# Changing a minibinder against a DinB family protein

The target is a DinB family protein from Bacillaceae, or possibly one domain of it. The site brings together helical surfaces, a loop around residues 63–68 and a stretch around residues 114–118.

Target sequence: MDAMSFILLNFEEVRRRSIKVWMSIPQDRLDWRPDPEAMSCREMIHHVLEGEYLYHQMLEKPLNLSLTEEDNPYKLKTFSSVEEALKFAQPYREKFIEFLGILNENQLTEVKIDRSEMGYIRELGDMLLRVAYHESVHTGQLLDYLRTAKIPCPLIWD

The starting minibinder, of 66 residues: STKEEAEELLEELKKTPRAAKYLKIAEEKFKEFSKETSDPEELNAYYLHLLKKVKFQLKIDDHFQQ

Predicted starting complex, target first:
């Protein structure tokens, strides 16, 4: 199994676990937040899905000023349900997976993503893993939301 | 006006030091575009569009600070 296969497996498994958590949030608790400055459950799901899209655009064309906010399909989008959010995101996730499928293993270490103004320069492979890290961090935050709000937590370690 | 909107957005972007790299890229693209037209309305509209792209790039960069 090559490096791209493990990266893809990681994306698949992180999303599978995220969906278990997202689907455990009662419909009438999607706007719950632990404090006024925190994202709600709804906002956090939106943030994760938008994040995958935004990272995809940045990683595919790092310094090509090609898009504006008007091009962002997630602009001003409020999902009425988790099912709606997943259905909306599906074509953008498919395009992201297609992008991964055209990469060769040498690019994972040879392509550098220069974000020195943010304090780092990273290999493309590291940045791809970061996309999954970002989702995993928020999945952990949502598990803590569920506990704090006294919503039963799903089993995600299978 | 388009010119005023661009001037306001540029001043906003200059307040963010991280924008400098993207503003340099936008300036280079604007310079190339300006070789093909001298129409002030087209120039102002194109420049404003480039600045909006810089702003969106900063949003992408900042998305994962939360």
């Amino acid at each position: 199994m090559d490096a791209m296969s493990f990266i893809l497996l990681n994306f698949e498994e992180v999303r599978r676990r995220s969906i278990k958590v997202w689907m455990s949030i009662p419909q009438d608790r999607l706007d719950w937040r632990p404090d006024p400055e925190a994202m709600s459950c709804r906002e956090m799901i939106h943030h994760v899905l938008e994040g995958e899209y935004l990272y995809h655009q940045m990683l595919e064309k790092p310094l090509n000023l090609s898009l504006t906010e008007e091009d962002n399909p997630y602009k001003l989008k409020t999902f009425s349900s988790v099912e709606e959010a997943l259905k909306f995101a599906q074509p953008y996730r498919e395009k992201f997976i297609e992008f991964l499928g055209i990469l060769n293993e040498n690019q994972l270490t040879e392509v550098k993503i220069d974000r020195s103004e943010m304090g780092y320069i990273r290999e493309l492979g590291d940045m791809l893993l970061r996309v999954a890290y970002h989702e995993s961090v928020h999945t952990g935050q949502l598990l803590d939301y569920l506990r704090t709000a006294k919503i039963p937590c799903p089993l995600i370690w299978d | 006006s388009t010119k005023e909107e661009a001037e306001e957005l540029l001043e906003e972007l200059k307040k963010t030091p991280r924008a400098a790299k993207y503003l340099k890229i936008a300036e280079e693209k604007f310079k190339e575009f300006s070789k093909e037209t001298s129409d002030p309305e087209e120039l102002n509209a194109y420049y404003l569009h480039l600045l909006k792209k810089v702003k969106f790039q900063l949003k992408i960069d900042d998305h994962f600070q939360q």

All structures and binding outcomes here are computed, not measured. Each design is made from the running best and compared with it, and changes always refer to binder residues.

## Along binder helix 3

If we make F64→M, do we lose affinity? No, we are predicted to gain it. Near the tip of helix 3, phenylalanine lies against target G51, Y55 and H134, whereas methionine keeps Y55 and reaches M58. A flexible nonpolar chain may suit that pair, outweighing the hydrogen bonds lost elsewhere to target D114 and R115. This design becomes the running best.

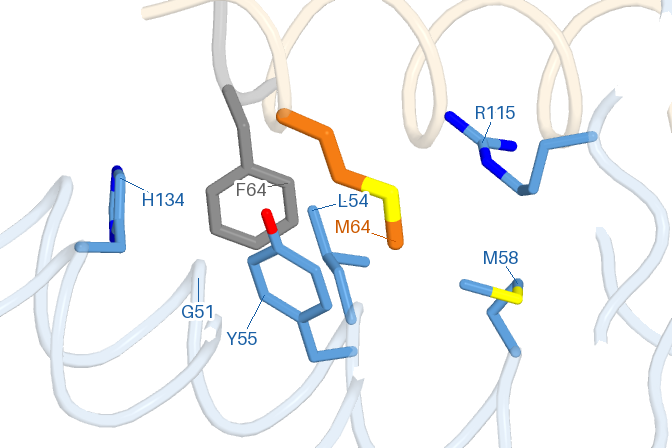
F64→M near target G51, Y55, M58 and H134, with the old side chain gray, the new one orange and target residues blue. Each close-up shows one of several predicted models, with close polar atoms joined by dashes; the discussion ignores those that don't recur across predictions.

What impact does I60→V have on binding strength? Predicted strength is about the same. Both branched side chains rest on target L54, so the extra carbon of isoleucine seems dispensable. The running best keeps I60.

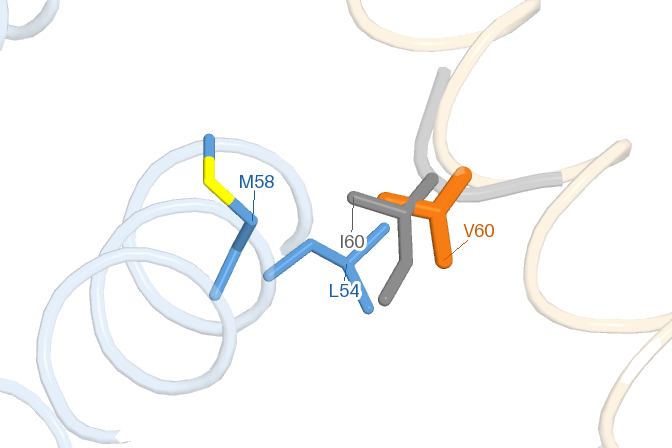
I60→V beside target L54 and M58.

How would you characterise the outcome of H49→F? Predicted binding is impaired. Histidine only grazes target T68, while phenylalanine settles against it and binder K53 loses touch with target L67. These contacts do not clearly explain the decline. H49 stays.

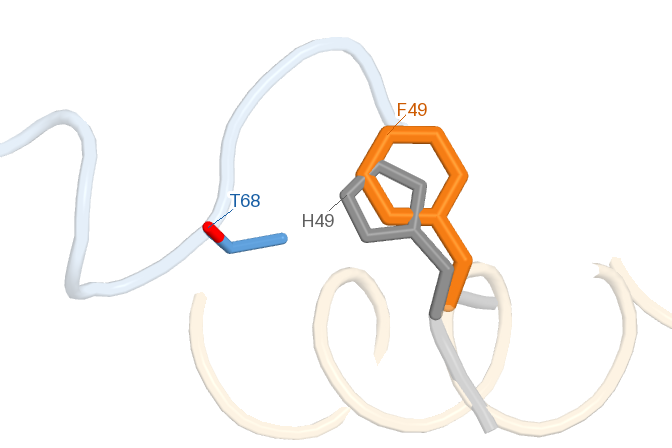
H49→F beside target T68.

## Facing the target's loop and residues 114–118

Does K21→R cost affinity? No, predicted affinity rises. On helix 2, lysine touches target L63 and forms salt bridges with D114 and E117. Arginine preserves all of this and also lies along E117. Its broad, positively charged end probably fits the acidic pair better. R21 joins M64 in the running best.

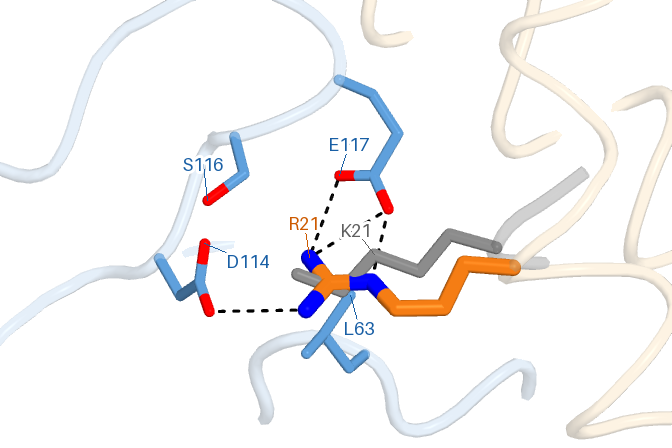
K21→R near target L63, D114 and E117.

How do K53→I and D61→A together affect binding strength? Predicted strength decreases. In helix 3, K53 runs along the target loop from L65 to T68, but isoleucine reaches only L65 and S66. Alanine at 61 still touches target M118 but cannot make the salt bridge to R115. Binder R21 and M64 also lose some packing. Neither change can be singled out, and neither is kept.

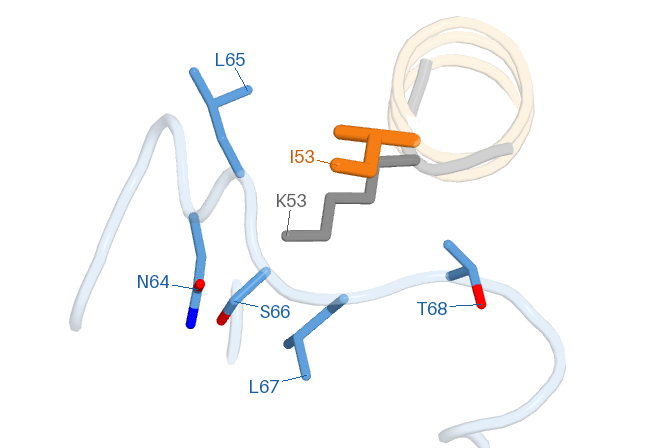
K53→I beside target L65, S66, L67 and T68.

## The C-terminal part of helix 3

What is the binding outcome of M64→D? Binding is predicted to be impaired. Aspartate stays against target Y55 and hydrogen bonds to it, but lets go of M58. The new bond probably cannot repay the cost of placing a charge on a largely nonpolar patch. M64 stays.

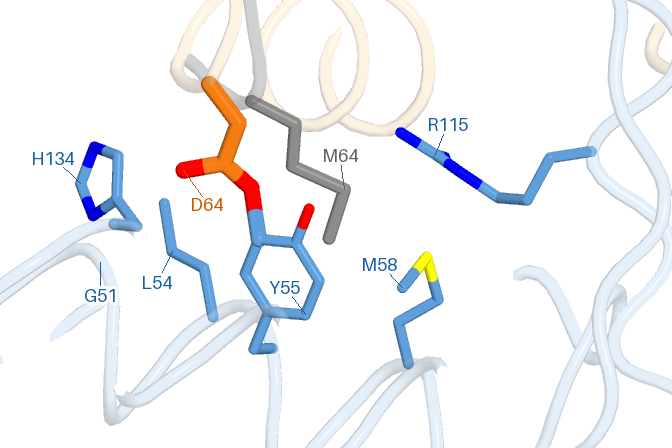
M64→D near target Y55 and M58.

If we make Q65→T, do we lose affinity? No, predicted affinity holds. Glutamine leans on target M118, which the shorter threonine hardly reaches, while binder I60 picks up target M58. Close contact from position 65 appears optional. The running best is unchanged.

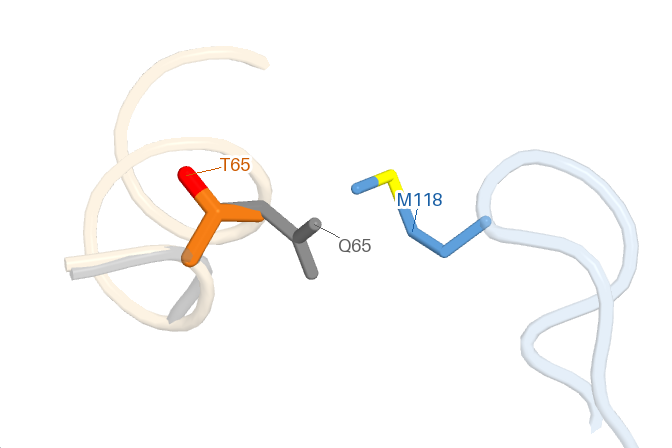
Q65→T beside target M118.

What does K59→G do to binding strength? Predicted strength decreases sharply. Lysine forms salt bridges with target E50 and E69 and lies against the latter, whereas glycine makes no lasting contact. Binder M64 and Q65 also lose packing. The acidic pair is left without its partner, and glycine tends to loosen a helix, so both effects may contribute. K59 stays.

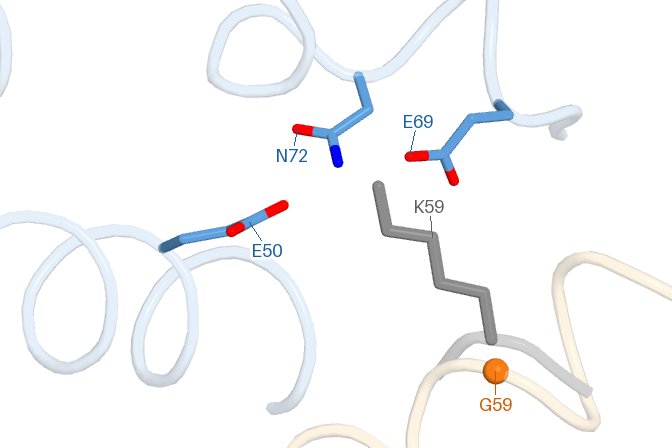
K59→G near target E50, E69 and N72.

How would you describe the outcome of M64→Y? Predicted binding is essentially unchanged. Tyrosine gives up target M58 but keeps Y55, meets G51, R130, V131 and H134, and hydrogen bonds to the G51 backbone. Binder Q66 loses its backbone bond to target H138. The exchange seems even, which suggests there is room for a ring here. The running best keeps methionine.

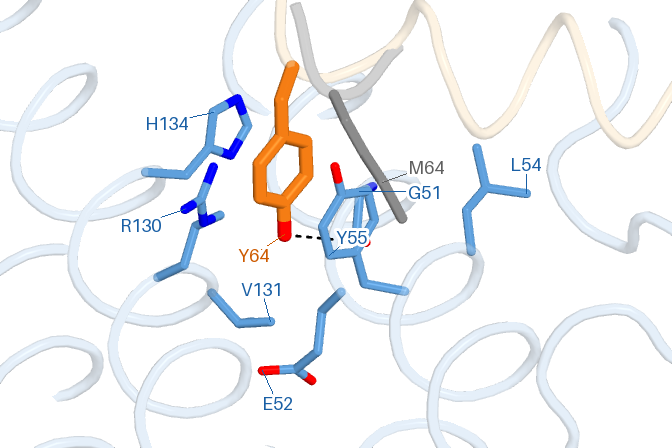
M64→Y among target G51, Y55, R130, V131 and H134.

## Helix 2 and both ends of the helix 3 face

If we combine R18→F with M64→I, do we lose affinity? Yes, predicted affinity falls. On helix 2, R18 touches target E117, and phenylalanine adds M118 while removing a positive charge. At 64, isoleucine keeps target Y55 but misses M58. Either change could be responsible, and both are dropped.

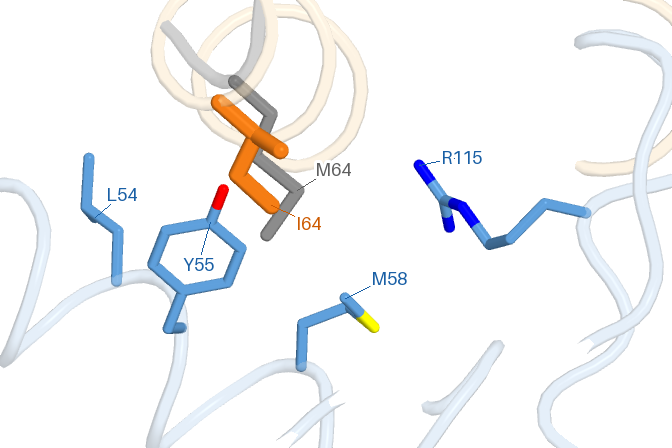
M64→I near target Y55 and M58.

What impact does H49→Q have on binding strength? Predicted strength is unaffected. Glutamine, like histidine, just brushes target T68. Set beside the phenylalanine result, this suggests that a polar residue suits this edge of the interface. H49 remains.

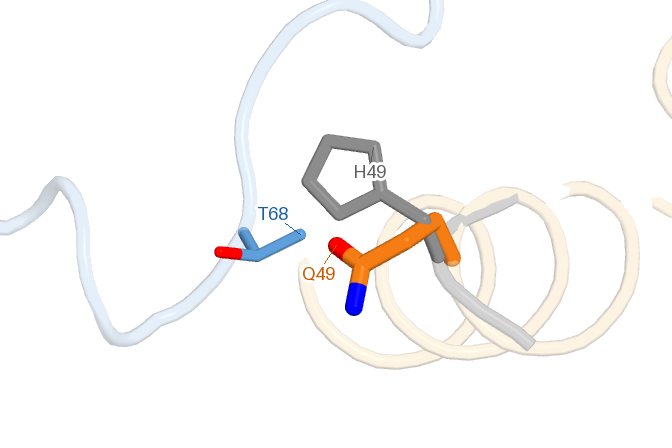
H49→Q beside target T68.

How would you characterise the outcome of R18→L? Predicted binding is impaired. Leucine keeps target E117 and adds M118, while binder Y22, K53 and Q57 each lose some packing. As with phenylalanine, a nonpolar group replaces a positive charge near acidic E117, which may be unfavorable even though R18 forms no salt bridge. Arginine stays.

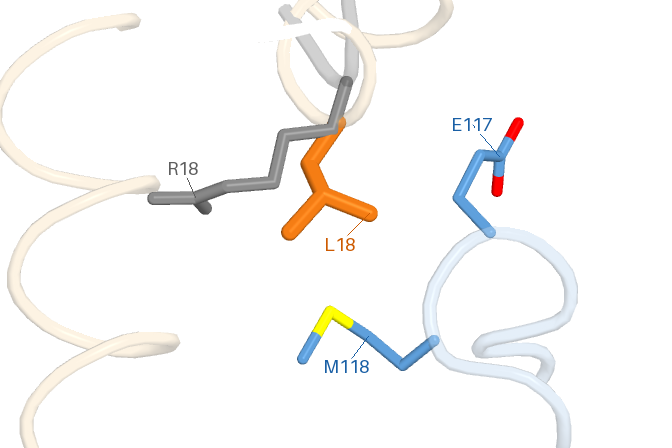
R18→L beside target E117 and M118.

Do Y22→R and K29→R, both in helix 2, cost affinity? No, predicted affinity is about level. Position 22 trades target L63 and E117 for L65 and brings a positive charge close to target R115. At 29, lysine scarcely meets the target loop, but arginine rests on L65 and hydrogen bonds to its backbone. A gain may offset a loss, though the pairing leaves that uncertain. Neither change is carried forward.

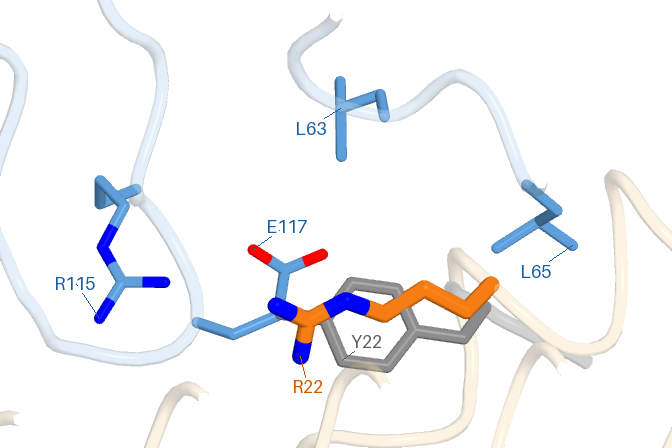
Y22→R near target L63, L65, R115 and E117.

## Around target L54 and L63

How does H63→F affect binding strength? Predicted strength decreases. Near the tip of helix 3, either ring sits against target H47, E50, G51 and L54. Only histidine hydrogen bonds to H47 and to the backbones of H47 and G51, so its ring nitrogens probably matter beyond its shape. Binder K59 also loses its salt bridge to target E50. H63 stays.

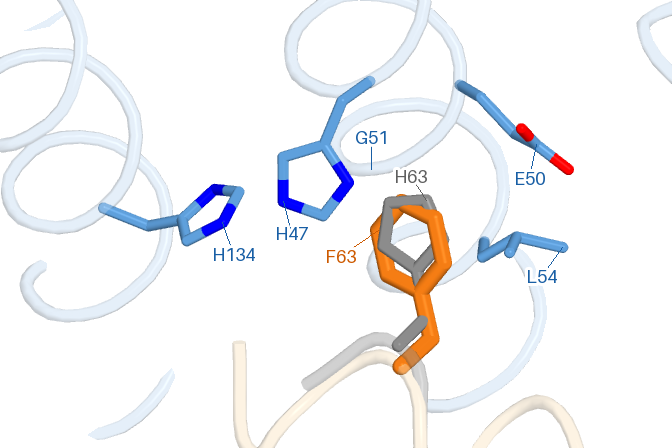
H63→F among target H47, E50, G51 and L54.

What is the outcome of I60→V now that the running best carries R21? Predicted binding is again unchanged. Valine holds target L54 as isoleucine does. Binder Y22 shifts from target L63 to L65, and K59 loses its bridge to target E50, so that bridge alone may not be essential. I60 remains.

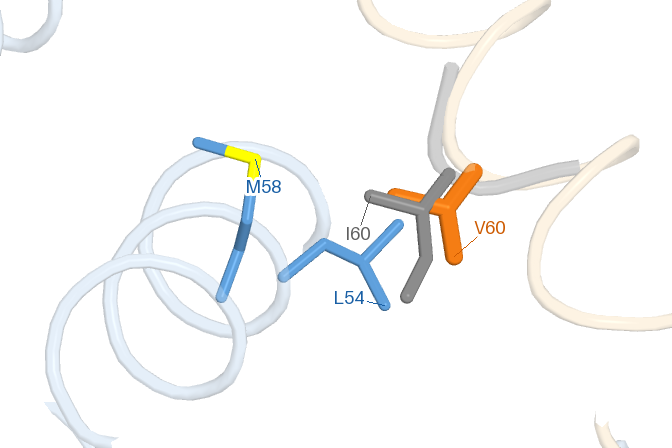
I60→V beside target L54 and M58.

If we make I25→Y, do we lose affinity? Yes, predicted affinity falls. From helix 2, isoleucine nestles against target L63 and L65, while tyrosine only skims them and N64. The larger, flatter side chain apparently fits these leucines poorly. I25 stays.

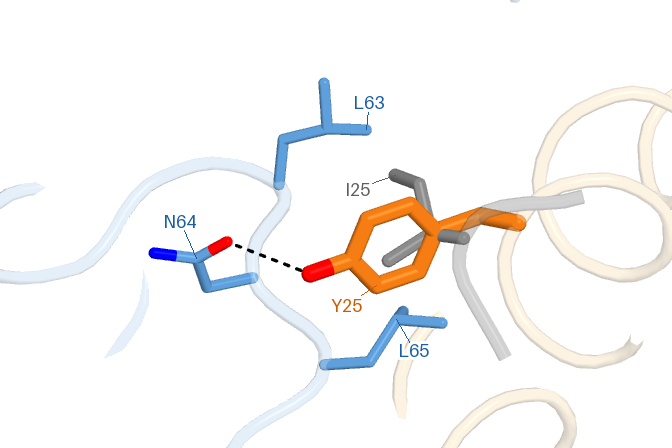
I25→Y beside target L63, N64 and L65.

## The target's loop and its acidic neighbors

What impact do L50→A and K53→S have on binding strength? Predicted strength increases. Both lie in helix 3, where position 50 has no persistent target contact before or after. Serine at 53 gives up target S66, L67 and T68, but keeps L65 and hydrogen bonds to its backbone. Binder K29 also bonds to that backbone, and H49 closes on target T68. Smaller side chains may let the loop sit more snugly, though the credit cannot be divided between them. Both enter the running best.

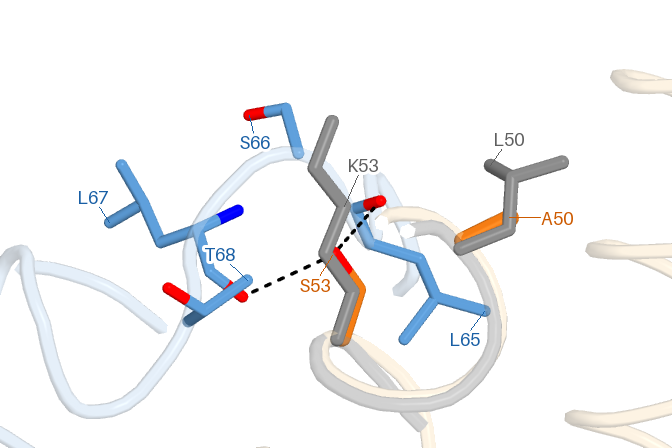
K53→S, made with L50→A, beside target L65, S66, L67 and T68.

How would you characterise the outcome of R21→Y with H63→F? Predicted binding is impaired. Tyrosine touches target L63 and E117 but forfeits the salt bridges to D114 and E117. Phenylalanine again keeps the packing at 63 without the hydrogen bonds. Since H63→F was unfavorable alone, the cost of R21→Y remains uncertain. Neither is kept.

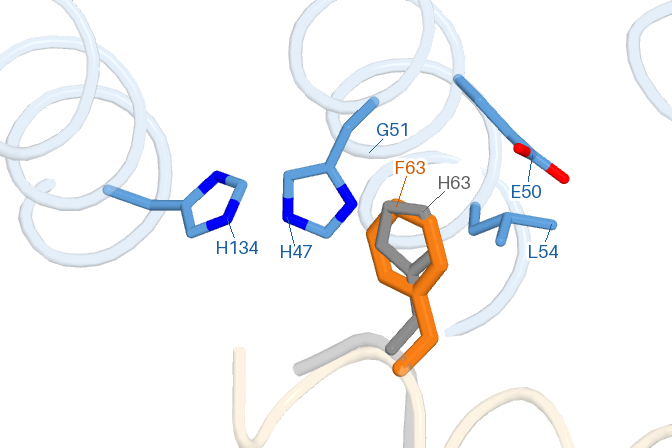
H63→F among target H47, E50, G51 and L54.

Does R21→E cost affinity? Yes, predicted affinity falls. Glutamate still lies against target E117, but the salt bridges to D114 and E117 vanish and like charges now sit close together. Lost attraction and added repulsion are the likely causes. R21 stays.

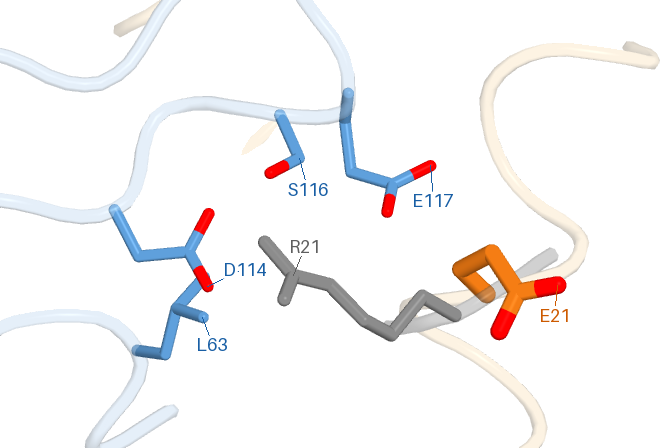
R21→E near target D114 and E117.

## What this target wants from a binder

The best design overall carries K21→R, L50→A, K53→S and F64→M. It is predicted to bind far better than the start, and its interface is modelled with confidence.

Its sequence: STKEEAEELLEELKKTPRAARYLKIAEEKFKEFSKETSDPEELNAYYLHALKSVKFQLKIDDHMQQ

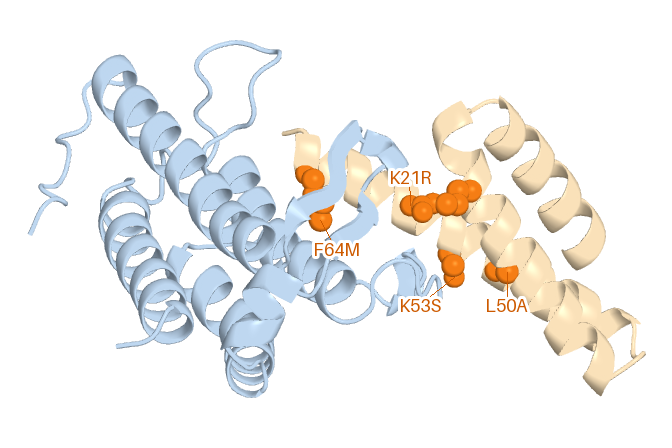
The final complex, with the target pale blue, the binder pale orange and the side chains that differ from the start as orange spheres.

The predictions favor positive charges facing the target's acidic pairs: lysine at binder position 59 for E50 and E69, and arginine at 21 for D114 and E117. Arginine also does better than leucine at 18. At 63 they favor histidine, which both fits against the target helix and hydrogen bonds to it.

For nonpolar contact, they favor isoleucine at 25 against target L63 and L65, isoleucine or valine at 60 against L54, and methionine or tyrosine at 64 against Y55. Beside the target loop, serine at 53 with alanine at 50 is favored as a pair, and histidine or glutamine serves at 49. Binder F56 spans target L54 and L67 through E69, and D61 pairs with target R115, but neither is changed on its own, so their importance is less certain.

The changes to avoid, by these predictions, are glycine at 59 above all, an acid at 21 or 64, phenylalanine at 49 or 63, and tyrosine at 25. Touching more of the target does not by itself improve predicted binding; matching its charges, shape and hydrogen bonding appears to count for more.